Target, the DUF488 domain-containing protein from Alphaproteobacteria: MPSVLYTVGYEGADIVHFLRTLQDCGIKRLIDIRDVPISRKRGFSKTALANALEEQGIAYIHLKALGDPKAGREAMRRGDYPAFLEIYSSHIATTEGQKALRKAVELAEESPSILLCYERSPTHCHRTVVAKEMALLTDFTVKNVGVNP

Starting binder, a 71-residue minibinder: MSEEELAEELRLERRILFQLIDYFIENAHRMSPAVRLVFIRQIIYIILYIRRLRRMLRRARRRGGGGDDDD

Folding the sequences together gives this model.
Amino acid sequence: MPSVLYTVGYEGADIVHFLRTLQDCGIKRLIDIRDVPISRKRGFSKTALANALEEQGIAYIHLKALGDPKAGREAMRRGDYPAFLEIYSSHIATTEGQKALRKAVELAEESPSILLCYERSPTHCHRTVVAKEMALLTDFTVKNVGVNP
Amino acid sequence: MSEEELAEELRLERRILFQLIDYFIENAHRMSPAVRLVFIRQIIYIILYIRRLRRMLRRARRRGGGGDDDD
């Protein structure tokens, strides 16, 4: 059976609805692919998020090498998607990026997993590149989920 | 998605696709083979997504131009 790989962004969400969304999808592992896992939004910084997830029986791992580097984030903030894509593609093509992709595949094959980033929309987010690259390594069906307020 | 939301998403995705193609044509010579491949995959993904959006928009319009949605 092909595995399902989920993705989610927490933009506009609170931690309570976020956790419910993960539980409704049957998620057992959150793979945090933020370069800097710090947030002003309550519950979404690395330690707080990991603790909240563990209370729900959901494992947490941070794969920083899959993060969008500062230059890529700056390109996205100015709306320069082609520059972002080149920067991120270069980042993910490195040895460290490829190793992290393979680790993410291993984890997602073990249990129902979700990729976390900030952006609500997956279309212009590095998580879409990660999901596609993971799907080249194994037979995943990718499901982008949204958190309802 | 509503008919209006589908139409707006389609306009946005077409604009992004054009930007990516222009960028790739201008810059591919300085990209490594690995970077070119990831870039091309994203272009193909957006082309396929645009085709899906067009089908969804046609279906939404047939249902009375604003009916919700899923097939």

Every structure and binding outcome here is a computed prediction, not a measurement.

## Trial 1

Problem: In the starting binder, F39 on helix 2 rests against target L85 and E86. Give a verdict on F39K: tighter, looser, or same predicted binding?

Solution: Much looser, by prediction, and the starting binder remains the current lead. The variant cannot be placed reliably on the target. A charged lysine probably cannot replace the ring's nonpolar cover over L85, even with acidic E86 nearby.

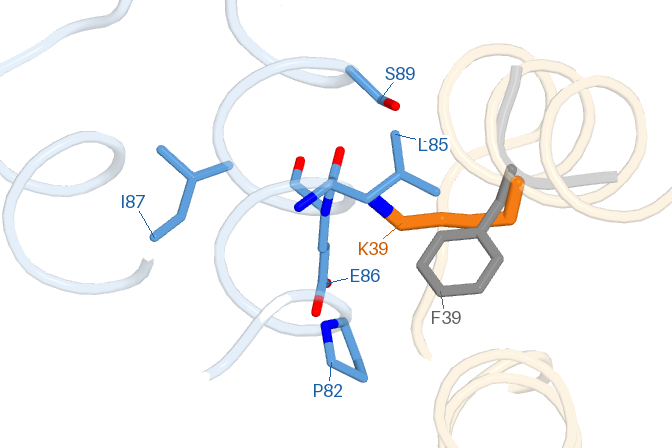
F39K overlaid on the earlier pose near target L85 and E86, with the old side chain gray, the new one orange and target residues blue. Dashes in these pictures mark polar contacts in a single prediction; a bond that most other predictions lack is treated as absent in the text.

## Trial 2

Problem: Binder Q42, on helix 2, hydrogen-bonds to target Y81 and touches both it and L85. Q42M: keep or toss, going by predicted binding?

Solution: Keep; predicted binding improves, and this becomes the current lead. M42 gives up Y81 but lies against target L85, T128 and V129. A flexible, nonpolar side chain seems to suit this largely hydrophobic patch better than an amide.

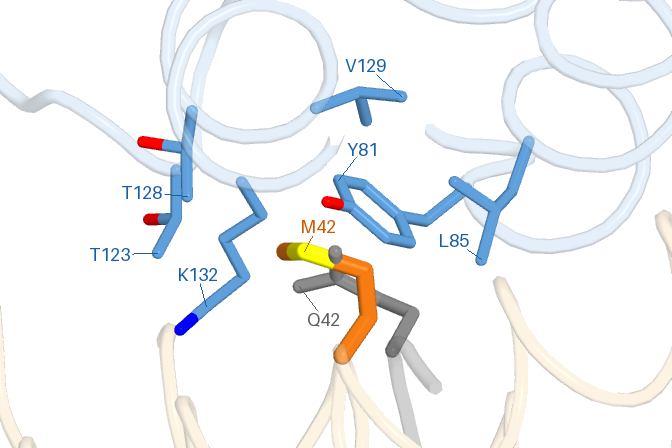
Q42M among target Y81, L85, T128 and V129.

## Trial 3

Problem: Binder E13, on helix 1, hydrogen-bonds to target T123 and H124. Is E13Y predicted to favour binding or disfavour it?

Solution: It disfavours predicted binding and is dropped. Y13 bonds to the same residues, so the local contacts do not explain the loss. Elsewhere, hydrogen bonds from binder Q19 to the target G79 backbone and binder Y45 to target N144 disappear, suggesting that the bulky ring disturbs the wider fit.

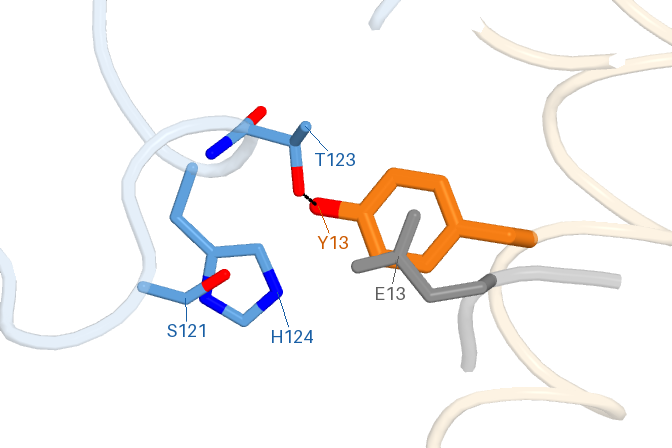
E13Y beside target S121, T123 and H124.

## Trial 4

Problem: Binder I44, on helix 2, has no lasting contact with the target. Does the I44G variant lose or gain predicted affinity relative to the current lead?

Solution: Neither gain nor loss is predicted, and I44 stays. G44 makes no contact either. Glycine can weaken a helix, but this position seems to matter little to the interface.

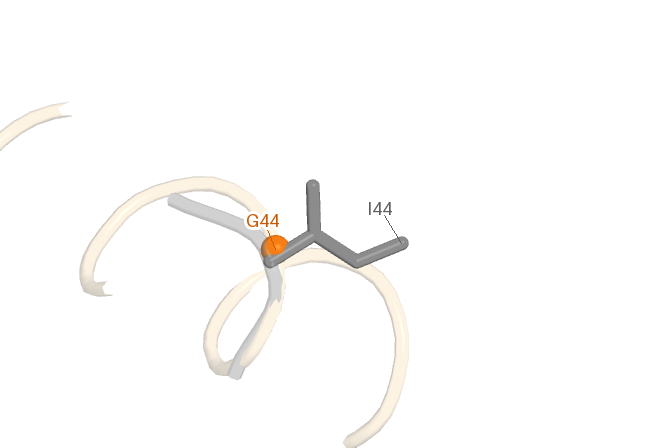
I44G, with no target residue near enough to draw.

## Trial 5

Problem: On helix 1, binder E9 hydrogen-bonds to target S121, and L20 covers target Y81, P82 and L85. Binder Y49, on helix 2, grazes target S121 and T123. Rate E9F+L20Q+Y49Q for its expected effect on binding.

Solution: Very harmful, most likely; the current lead stands. F9 trades the hydrogen bond for contact with T123, Q20 retains only P82, and Q49 loses touch. Reduced nonpolar cover over Y81 and L85 is a plausible cause, though the edits cannot be judged separately.

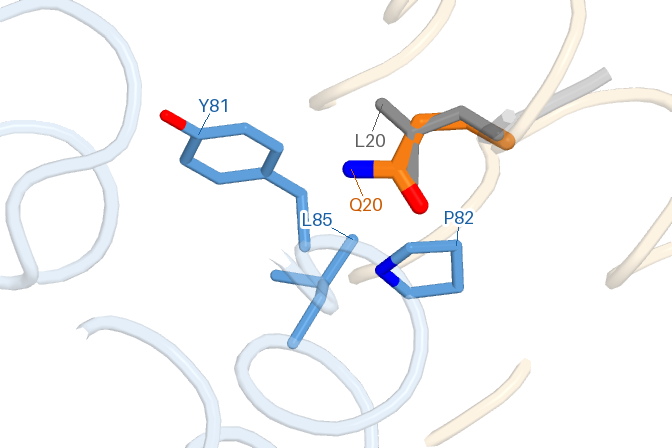
L20Q beside target Y81, P82 and L85.

## Trial 6

Problem: On helix 2, binder V35 meets target S89, and V38 meets L85 and S89. Binder Y45 touches target T123, T128 and K132 and hydrogen-bonds to N144. Is predicted binding with V35R+V38I+Y45F tighter, looser, or the same?

Solution: Far looser in the prediction, so nothing carries forward. R35 forms a salt bridge with target E86, I38 touches S89 and S90, and F45 moves to target E133 and L136. Losing the tyrosine hydroxyl and its former contacts may outweigh the new bridge, but no edit is isolated.

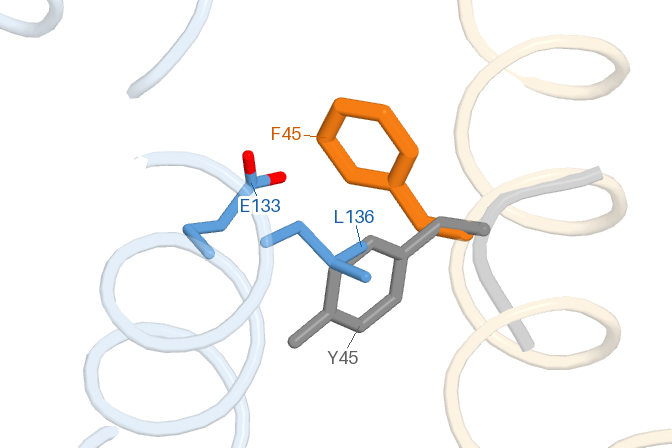
Y45F near target E133 and L136, with the old binder overlaid on the new pose.

## Trial 7

Problem: Binder E9 hydrogen-bonds to target S121, binder V35 touches target S89, and binder M42 spans target L85, T128 and V129. E9N+V35N+M42V: keep or toss, on expected binding?

Solution: Toss; predicted binding worsens sharply. N9 loses contact, N35 hydrogen-bonds to target S89 and S90, and V42 reaches only L85. Valine is nonpolar but perhaps too short for this patch, although the other edits may share the blame.

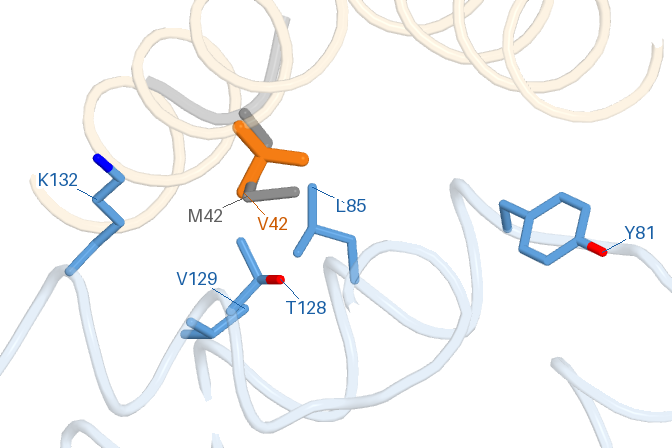
M42V near target L85, T128 and V129.

## Trial 8

Problem: Binder E9 bonds to target S121, binder L20 lies over target Y81, P82 and L85, and binder V38 touches target L85 and S89. Should E9S+L20Y+V38N favour binding or disfavour it in the model?

Solution: It strongly disfavours modelled binding and is discarded. No trustworthy arrangement of the complex emerges, so contacts cannot identify the cause. One possibility is that polar N38 sits poorly beside L85.

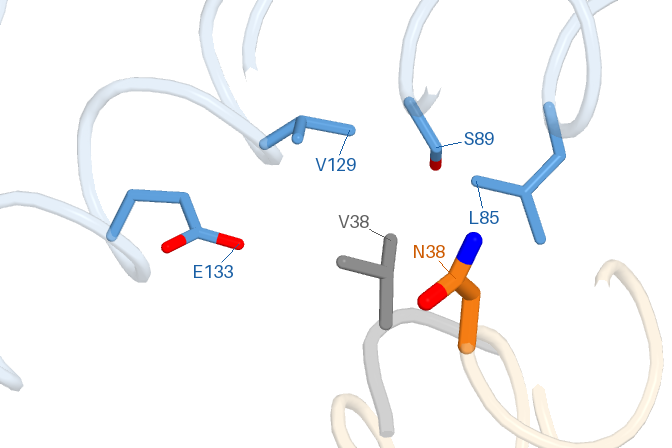
V38N near target L85, S89, V129 and E133.

## Trial 9

Problem: Binder I16, on helix 1, touches target Y81. On helix 2, binder L37 makes no regular contact, while V38 meets target L85 and S89. Does I16V+L37S+V38I lose or gain predicted affinity?

Solution: It gains predicted affinity and becomes the current lead. V16 keeps Y81, S37 stays clear of the target, and I38 touches S89 and target E133. Isoleucine may fill its space better, but credit belongs to the set, especially since V38I also appears in trial 6.

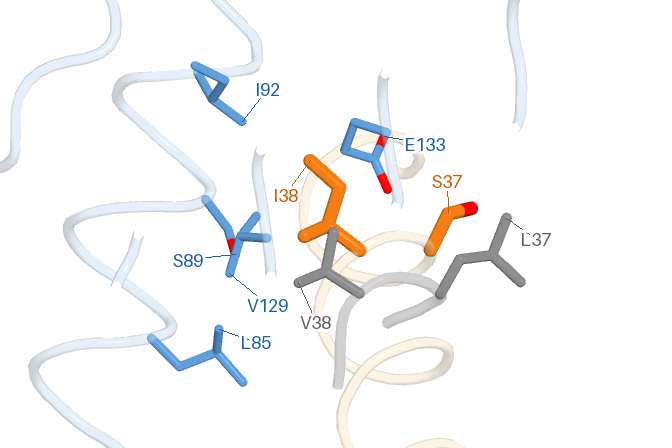
V38I and L37S, with target L85, S89, V129 and E133.

## Trial 10

Problem: Binder S37 does not engage the target in the current lead. Rate the expected effect of S37R on binding.

Solution: Neutral, most likely, so S37 stays. Despite its length and charge, R37 finds no lasting partner, presumably remaining in solvent.

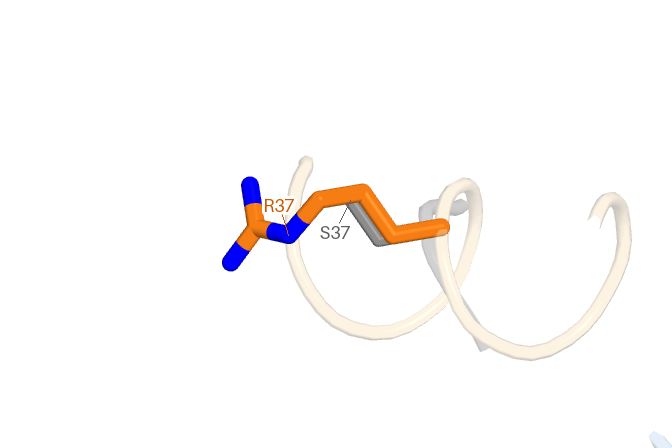
S37R, with no target residue close enough to show.

## Trial 11

Problem: Binder L20 touches target Y81 and P82. Binder R41, on helix 2, forms a salt bridge with target E133 and touches L136, while binder G67 lies in a loop without target contact. Give a verdict on L20Y+R41F+G67S: tighter, looser, or same predicted binding?

Solution: About the same, by prediction; the current lead is retained. Y20 adds target L85, F41 trades the salt bridge for contact with target T128 and K132, and S67 stays unengaged. The new aromatic contacts may roughly offset the losses, which include binder M42's contact with target V129.

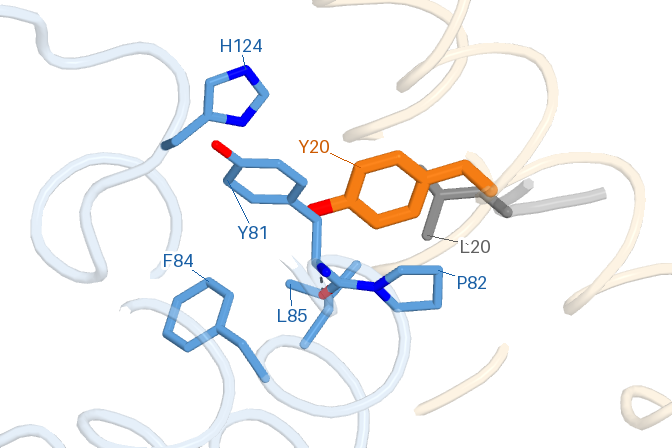
L20Y beside target Y81, P82 and L85.

## Trial 12

Problem: Binder E13 hydrogen-bonds to target H124. Binder Y23, on helix 1, lies against target P82 and E86 and hydrogen-bonds to the latter, while binder I38 meets target S89 and E133. E13K+Y23A+I38V: keep or toss, by predicted binding?

Solution: Toss; predicted binding is far worse. K13 bonds to target T123 and H124, but A23 keeps only P82 and V38 only S89. Removing the tyrosine's ring and its bond to E86 is a likely contributor, though untested alone.

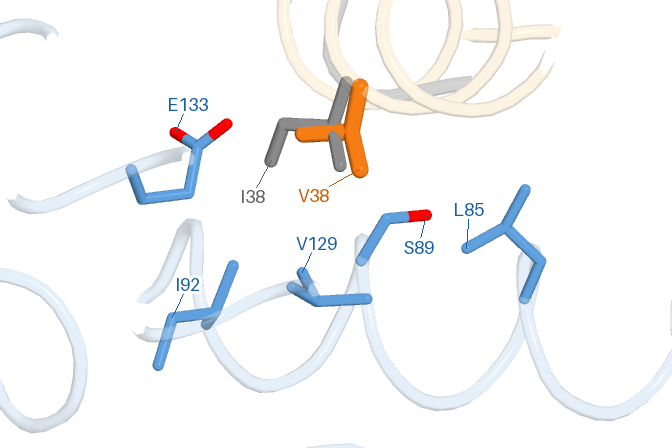
I38V near target L85, S89, V129 and E133.

## Trial 13

Problem: Binder I38 sits against target S89 and E133. Is I38R expected to favour binding or disfavour it?

Solution: It heavily disfavours predicted binding, and I38 stays. R38 keeps S89 and forms a salt bridge with E133, but binder V35 loses S89 and binder E13 loses its bond to target H124. Despite the charge match, a long polar side chain probably fits poorly so near nonpolar target I92 and V129.

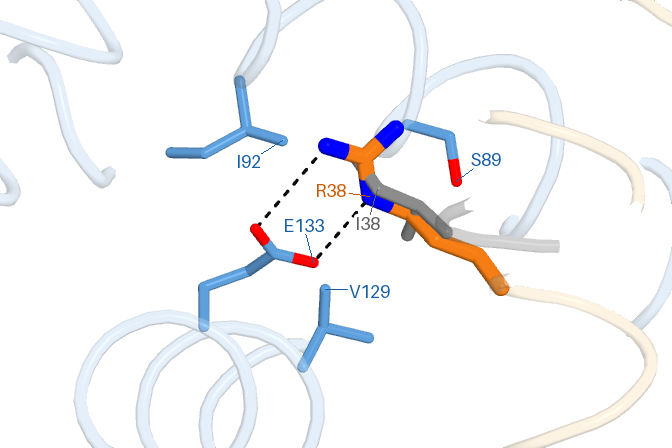
I38R among target S89, I92, V129 and E133.

## Trial 14

Problem: Binder L20 touches target Y81 and P82, binder Y23 engages target P82 and E86, and binder I38 meets target S89 and E133. Does L20K+Y23T+I38L lose or gain computed affinity relative to the current lead?

Solution: It loses a great deal of computed affinity and is set aside. The model finds no dependable binding position. Adding charge beside Y81 while removing the ring over P82 plausibly spoils that patch, though I38L may contribute too.

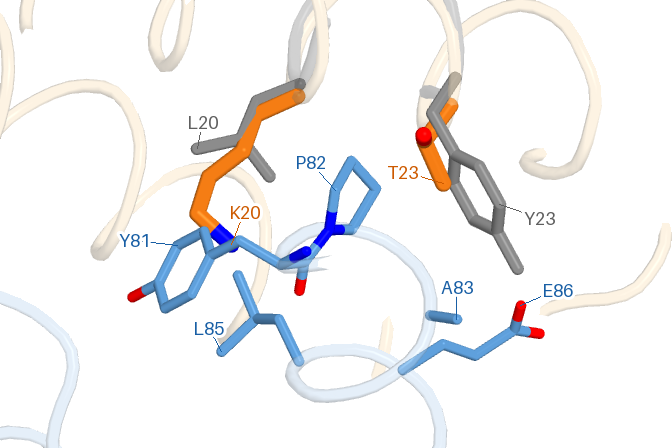
Y23T and L20K overlaid on the earlier pose near target Y81, P82, L85 and E86.

## Trial 15

Problem: Binder E13 hydrogen-bonds to target H124, binder L20 touches target Y81 and P82, and binder R41 pairs with target E133 and touches L136. Rate E13S+L20Y+R41F for its expected effect on binding.

Solution: Beneficial, most likely; this becomes the current lead. The binder shifts, and S13 only brushes target T123. Y20 covers Y81, P82 and L85 and hydrogen-bonds to the T123 backbone, while F41 lies against target K132. Trial 11 shares both aromatic edits without a gain, so the smaller residue at 13 may let the binder settle differently, although that variant also carries G67S.

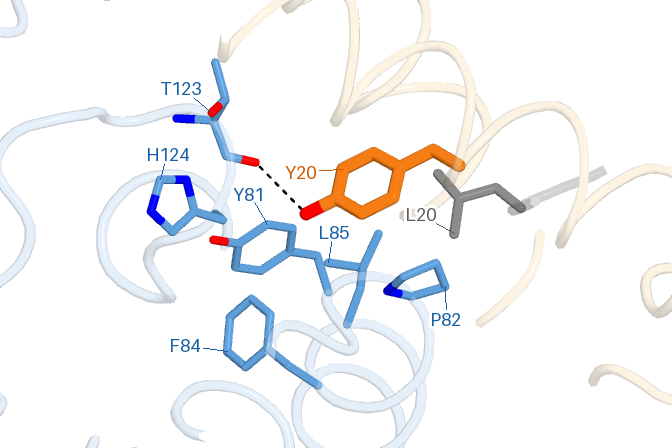
L20Y among target Y81, P82, L85 and T123.

## Trial 16

Problem: On helix 1, binder R15 skims target Y81, and R30 forms a salt bridge with target E86. Binder I46, on helix 2, touches target T123. With R15L+R30F+I46T, is predicted binding tighter, looser, or the same?

Solution: Much looser, by prediction, so the current lead holds. The complex is too uncertain to show new contacts. F30 cannot pair with E86 and T46 offers less nonpolar surface; either could matter, as could R15L.

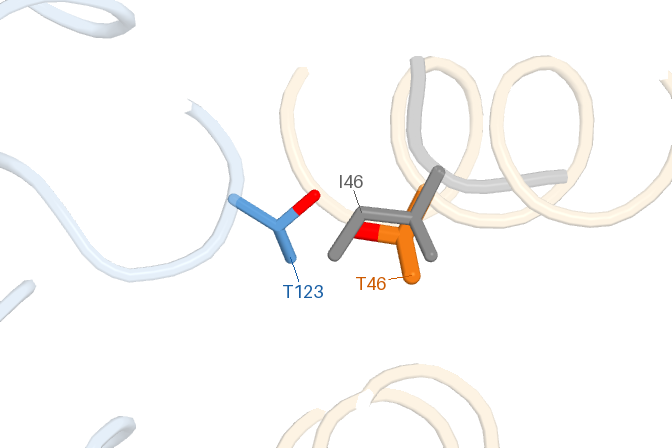
I46T beside target T123.

## What this target wants

The best design overall comes from trial 15 and carries E13S+I16V+L20Y+L37S+V38I+R41F+Q42M. Its modelled interface is confident, and its predicted binding is far better than the starting binder's.

Final sequence: MSEEELAEELRLSRRVLFQYIDYFIENAHRMSPAVRSIFIFMIIYIILYIRRLRRMLRRARRRGGGGDDDD

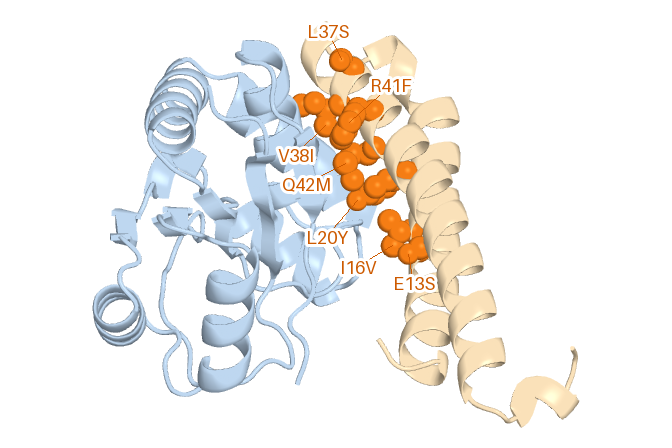
The final complex, with the target pale blue, the binder pale orange and side chains that differ from the start as orange spheres.

The predictions favour nonpolar cover over target Y81, P82, L85 and V129. The binder supplies it with aromatic Y20 and F39, branched V16 and I38, and long, flexible M42. Single edits give the firmest support to F39, I38 and M42.

Around that core, the predictions favour retaining binder Y23 and R30 as polar partners for target E86, and Y45, I46 and Y49 along target P122 and T123, though these are tested only in combinations. A small residue at binder position 13 appears to suit Y20 and F41. Positions 37 and 44 look tolerant, even though S37 ends up hydrogen-bonded to target K132.

The predictions argue against lysine at binder position 39, arginine at 38 and tyrosine at 13, and more tentatively against glutamine or lysine at 20 and short side chains at 23 or 42. A new salt bridge or hydrogen bond seems unlikely to repay a disrupted nonpolar fit.